# Side chains at a minibinder's interface with a Pseudomonas DUF3077 protein

The target is a DUF3077 domain-containing protein from an unclassified Pseudomonas.

Target sequence: MTDYLETTALPFGMRDSRQQPFFSVNAGISLEDALCHLSHLLGCAYESTYELADGDGVEKRLAWSALHHIEGAKGLVDALILKN

Starting minibinder: SKKRIKRILEGILKNHKKFSEKIVKENPDFKEKAESIKKDLEKLLENFDKDGNIYEKILEVGQKLISFALSVVINRMKKASGSS

The predicted pose of the binder on its target:
């Protein structure tokens, strides 16, 4: 029995001038690796968000960083759902 | 492997508890949703080996974790913009 769910290719993120997203989840990422990375991405998002109150002059970039990491995590989960 | 997925989920639960404790302390409005996700993760781990739909449930909890993280980031951004 295969114990793998895997991703399909799934573009995500901000769009260029032709309305194409800048980033894509690669096809073939296992559920195990996707979940591990999702945990990491959410941790990064929370750390960036937590620093917003302490940061001066970089708060916009920290908020943007948090949002980008969450978009990546969402992309991984969505890519698993669409494939399976 | 199935054992690796379970360990990753245990890590995800541990991280959720850590971050949500701080989040709820700063904004009690998040308490109900944070607790609901914690219970979902606990139940998922309890039933991990017995559940025929475990992978679907993992993906559903993943979506909830992402939605929660997004709401936290948005809330913190509003506080930062308010110049408080």
């Amino acid at each position: 029995m295969t114990d793998y769910l895997e991703t399909t290719a799934l573009p995500f993120g901000m769009r260029d001038s032709r309305q194409q997203p800048f980033f894509s989840v690669n096809a073939g990422i296992s559920l195990e690796d996707a979940l591990c990375h999702l945990s990491h991405l959410l941790g990064c998002a929370y750390e960036s968000t937590y620093e917003l109150a302490d940061g001066d002059g970089v708060e916009k970039r920290l908020a943007w960083s948090a949002l980008h990491h969450i978009e990546g995590a969402k992309g991984l989960v969505d890519a698993l759902i669409l494939k399976n | 492997s199935k054992k690796r997925i379970k360990r990753i989920l245990e890590g995800i639960l541990k991280n959720h508890k850590k971050f949500s404790e701080k989040i709820v302390k700063e904004n009690p409005d998040f308490k109900e949703k944070a607790e609901s996700i914690k219970k979902d993760l606990e139940k998922l781990l309890e039933n991990f080996d017995k559940d025929g739909n475990i992978y679907e449930k993992i993906l559903e909890v993943g979506q909830k974790l992402i939605s929660f993280a997004l709401s936290v980031v948005i809330n913190r951004m509003k506080k930062a913009s308010g110049s408080s």

Every structure and binding outcome we discuss is computed, not measured.

## The binder's first helix and N-terminal loop

In the first trial we change phenylalanine 19 to isoleucine, in helix 1, and the design ranks far lower than its parent, the best design so far. Phenylalanine lies against the target's Gly43 and Tyr46, while isoleucine keeps only Tyr46. A flat ring probably covers the surface beside a glycine better than a branched chain can.

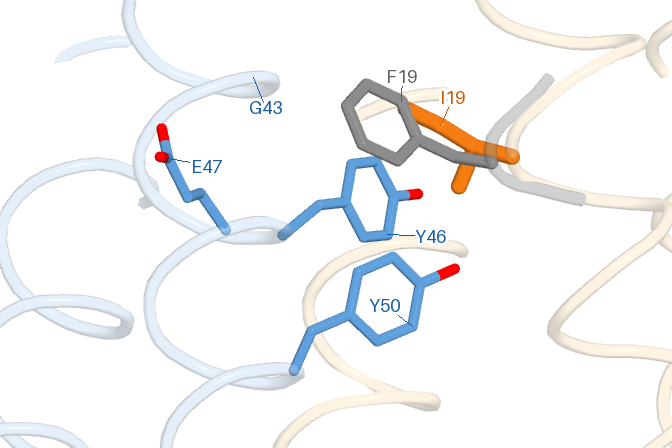
Phenylalanine 19 to isoleucine near Gly43, Tyr46 and Tyr50, with the old side chain gray, the new one orange and target residues blue. Here and below, any dashes link polar atoms that lie close in one sampled model; the text follows the consensus of the predictions, so the two can differ.

Next is serine 1 to asparagine, in the N-terminal loop, and the predicted effect is strongly negative. The backbone hydrogen bond to the target's Glu32 survives, but the binder's Arg4 loses its salt bridge to that glutamate. The cost may therefore be indirect.

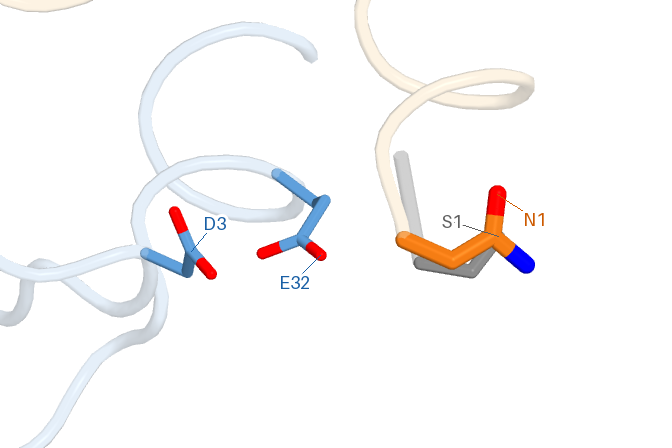
Serine 1 to asparagine, with the target's Asp3 and Glu32.

With arginine 4 to glutamine, in helix 1, we expect a much weaker binder. Arginine forms salt bridges with the target's Glu32 and Asp33. Neutral glutamine still touches Glu32 but makes neither bridge, suggesting that this acidic patch needs a positive partner.

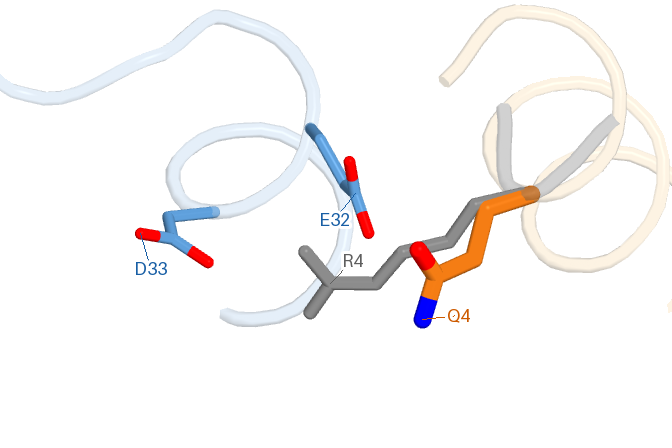
Arginine 4 to glutamine, with the target's Glu32 and Asp33.

## Along the binder's first and third helices

Over in helix 3, leucine 59 to valine ranks far lower. Leucine reaches the target's Leu80 and Ile81, and the shorter valine reaches only Ile81. Being hydrophobic is apparently not enough here without the length.

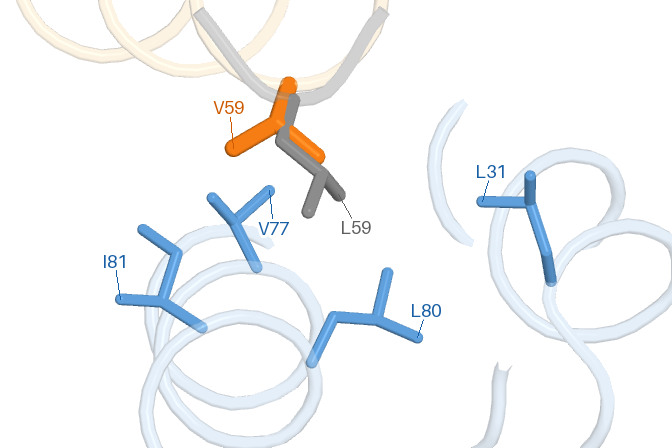
Leucine 59 to valine, with the target's Leu80 and Ile81.

Isoleucine 23 to tyrosine, in helix 1, is predicted to be neutral. The side chain trades the target's Tyr46 for Ala53, and the binder's Arg76 gains a hydrogen bond to the backbone of the target's Leu52. Gains and losses may cancel, and we keep the parent.

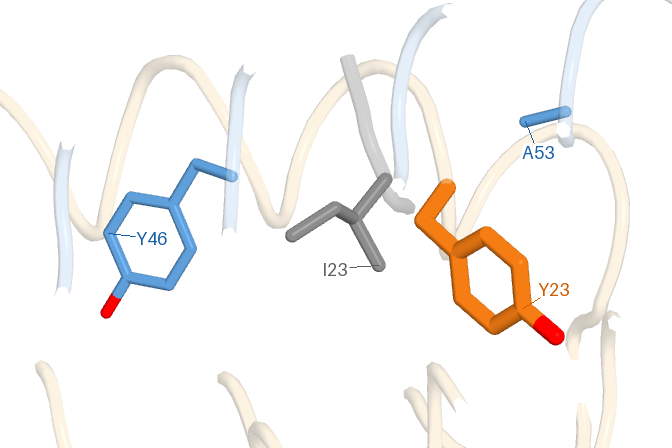
Isoleucine 23 to tyrosine, with the target's Tyr46 and Ala53.

Leucine 59 to aspartate is predicted to be highly deleterious. The model cannot place this binder reliably, so we have no new contacts to inspect. Aspartate is short, like valine, and presumably also pays for bringing a charge against the target's nonpolar Leu80 and Ile81.

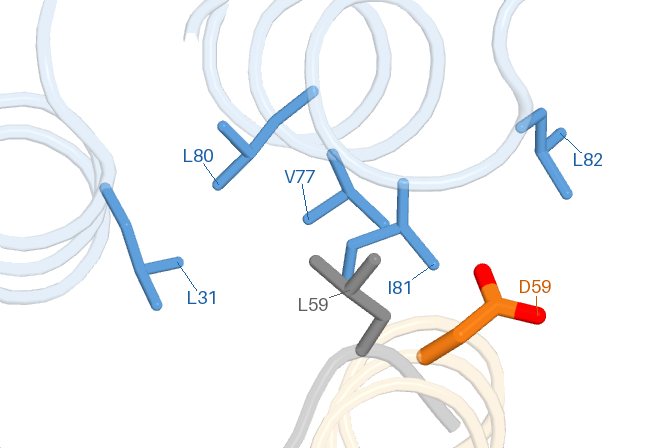
Leucine 59 to aspartate, with the target's Val77, Leu80 and Ile81.

For isoleucine 5 to histidine, early in helix 1, the predicted effect is strongly negative. Isoleucine rests against the target's Glu32, whereas histidine leaves the binding arrangement uncertain. A polar ring may fit poorly where an aliphatic chain sat, though we cannot see how.

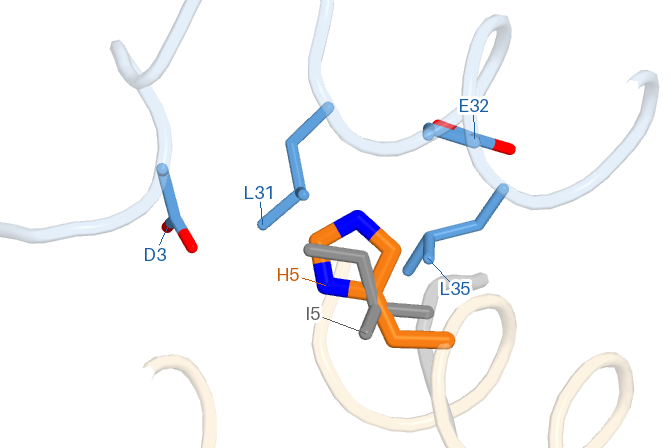
Isoleucine 5 to histidine, with the target's Leu31, Glu32 and Leu35.

Valine 72 to histidine, in helix 3, ranks level with the parent and is not kept. Histidine preserves valine's contact with the target's Tyr46, and also touches Thr49 and hydrogen bonds to it. The new bond may merely repay the cost of taking polar groups out of water.

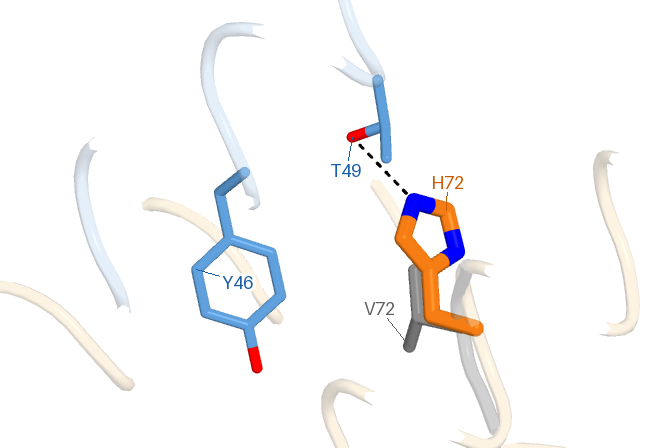
Valine 72 to histidine, with the target's Tyr46 and Thr49.

When we change tyrosine 55 to valine, also in helix 3, predicted binding is about the same, and the parent stays. Tyrosine touches the target's Leu5 and Leu31, while valine retains only Leu31. The reach to Leu5, in a loop, seems dispensable.

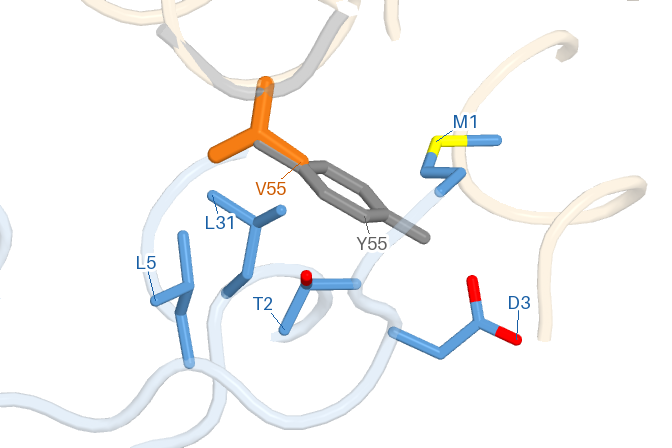
Tyrosine 55 to valine, with the target's Leu5 and Leu31.

Arginine 4 to tryptophan is expected to give a far weaker binder. No dependable bound structure emerges. Like glutamine, tryptophan has no charge to offer the target's Glu32 and Asp33, so the two replacements suggest that bulk and polarity are poor substitutes for salt bridges.

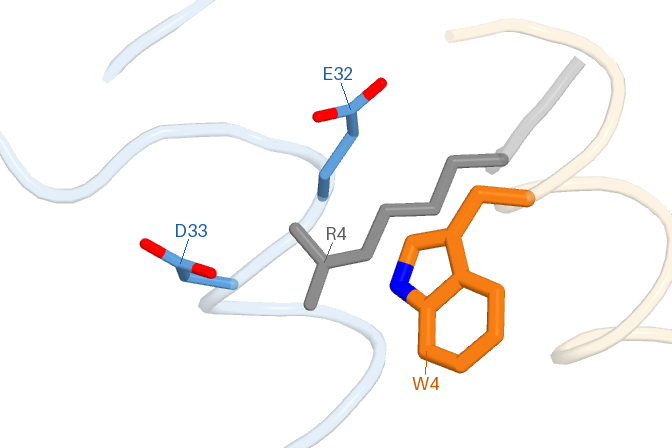
Arginine 4 to tryptophan, with the target's Glu32 and Asp33.

## Helix 3 opposite the target's Ile70

Now take alanine 69 to valine, which ranks higher. Both residues touch the target's Tyr46 and Ile70. Nearby, the binder's Leu70 gains contact with the target's Ile70, while the binder's Arg76 loses contact with the target's Thr49. Valine's extra methyl groups plausibly fill the space more snugly, and this design becomes the parent.

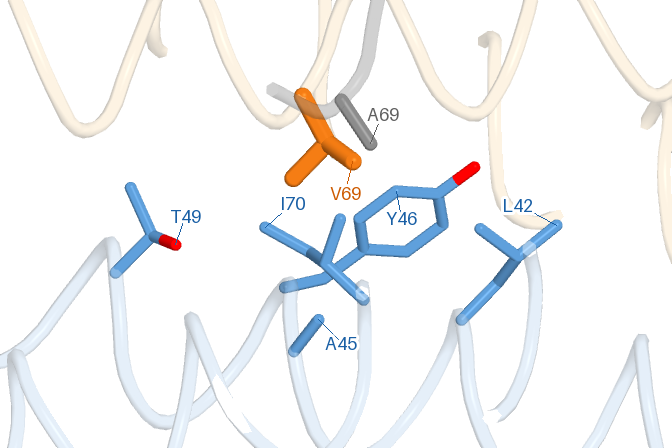
Alanine 69 to valine, with the target's Ala45, Tyr46, Thr49 and Ile70.

One turn along, valine 73 to phenylalanine is predicted to be beneficial. In the parent, valine touches the target's Thr49 and Leu67. The ring leaves Thr49, keeps Leu67, and adds Leu52, Ala63, Ala66 and Ile70. Other contacts shift too, including a new hydrogen bond from the binder's Glu26 to the target's Tyr50. Fuller coverage of a nonpolar patch is the likely benefit, and we carry phenylalanine forward.

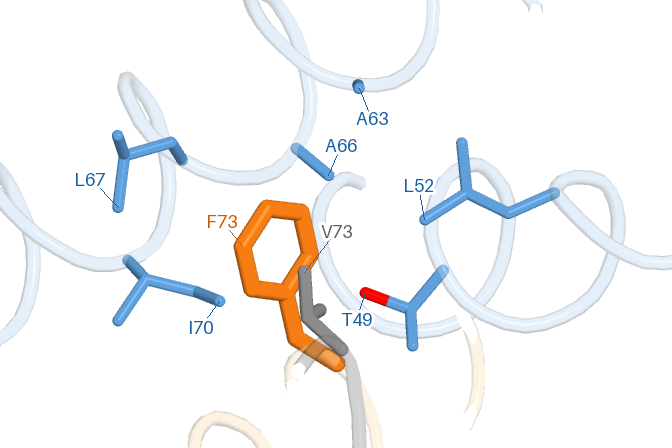
Valine 73 to phenylalanine, with the target's Leu52, Ala63, Ala66, Leu67 and Ile70.

## Helix 1 opposite the target's Tyr50

With glutamate 26 to lysine, we expect a stronger binder. Glutamate's hydrogen bond to the target's Tyr50 gives way to a lysine lying along Tyr50, Ala53 and Asp54, with a salt bridge to Asp54. The binder's Phe19 also picks up the target's Thr49 and Tyr50. Reversing the charge appears to suit the nearby aspartate, and lysine joins the parent.

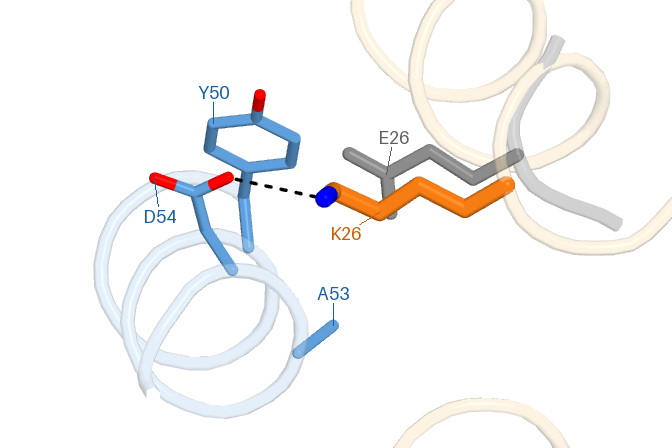
Glutamate 26 to lysine, with the target's Tyr50, Ala53 and Asp54.

The predicted effect of lysine 22 to alanine is negligible, so the parent stands. Either side chain touches the target's Tyr50. This lysine has no salt bridge to the target to lose, which may explain why shortening it matters little.

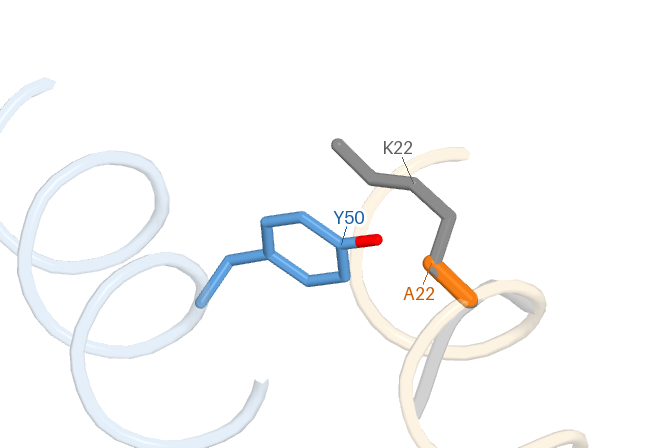
Lysine 22 to alanine, with the target's Tyr50.

Lysine 26 to alanine ranks lower. Alanine makes no consistent contact with the target, giving up Tyr50, Ala53 and the salt bridge to Asp54. The binder's Phe19 also loses the target's Thr49 and Tyr50. We can infer that lysine contributes something of its own, beyond removing glutamate's negative charge.

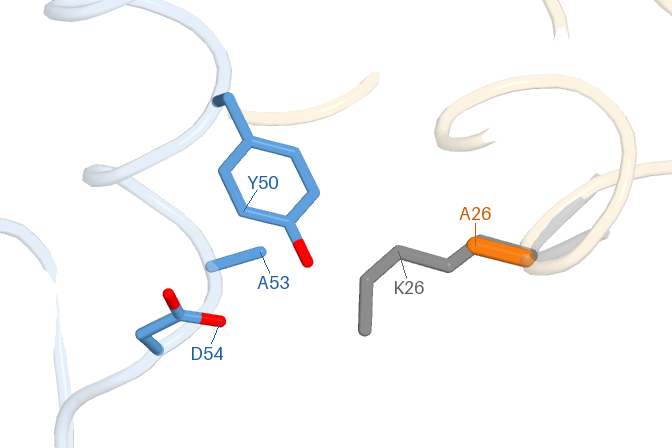
Lysine 26 to alanine, with the target's Tyr50, Ala53 and Asp54.

## The middle of helix 3

Changing valine 69 to alanine restores the starting residue, and the predicted effect is negative. In this parent, valine touches the target's Ala45, Tyr46, Thr49 and Ile70, but alanine keeps only Tyr46 and Ile70. Several helix 1 contacts rearrange as well. Valine's bulk thus seems useful even with the later replacements in place.

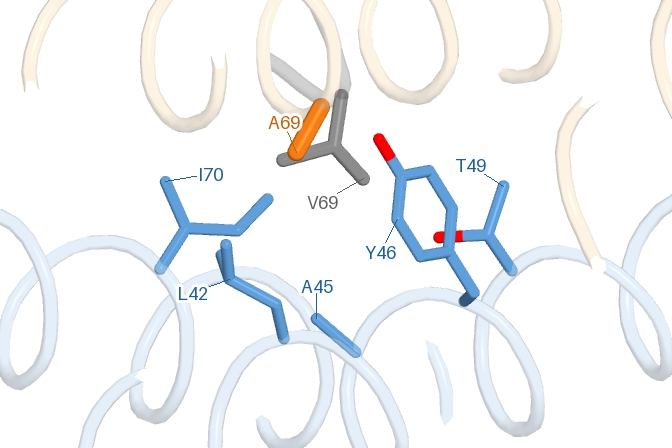
Valine 69 to alanine, with the target's Ala45, Tyr46, Thr49 and Ile70.

Isoleucine 66 to phenylalanine is predicted to be deleterious. Both side chains meet the target's Ala73, Lys74 and Val77. Elsewhere, the binder's Ile23 gains the target's Tyr50, and the binder's Arg76 loses a hydrogen bond to the backbone of the target's Asp56. These contacts do not clearly explain the result, though the ring may be too bulky.

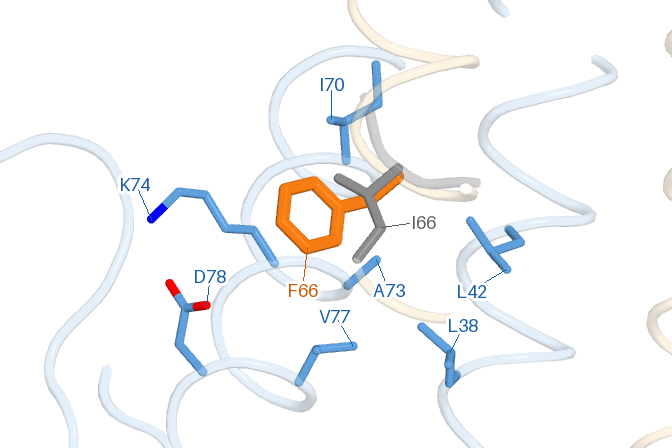
Isoleucine 66 to phenylalanine, with the target's Ala73, Lys74 and Val77.

## The whole interface

The best design combines alanine 69 to valine, valine 73 to phenylalanine and glutamate 26 to lysine. It ranks far higher than the starting design, and its interface is predicted with confidence.

Final minibinder: SKKRIKRILEGILKNHKKFSEKIVKKNPDFKEKAESIKKDLEKLLENFDKDGNIYEKILEVGQKLISFVLSVFINRMKKASGSS

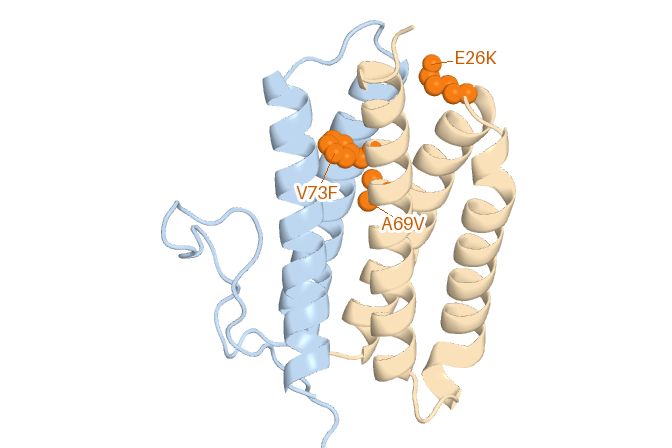
The final complex, with the target pale blue, the binder pale orange and the side chains that differ from the start as orange spheres.

So what does this target want? The predictions favor positive charges at both ends of the binder's helix 1: Arg4 facing the target's Glu32 and Asp33, and Lys26 facing its Asp54. They also favor keeping the binder's Ser1 and Ile5 near that first acidic patch, and the ring of Phe19 against the target's Tyr46.

Along the binder's helix 3, they favor hydrophobic side chains sized to each site. Leu59 spans the target's Leu80 and Ile81, Ile66 meets its Ala73, Lys74 and Val77, Val69 fits between its Tyr46 and Ile70, and Phe73 covers the patch around its Leu67. Binder positions 22, 23, 55 and 72 each tolerate the one replacement tried.

The predictions argue against losing the positive charge at binder position 4 or 26, shortening 59 or 69, putting a polar residue at 5 or 59, and placing phenylalanine at 66.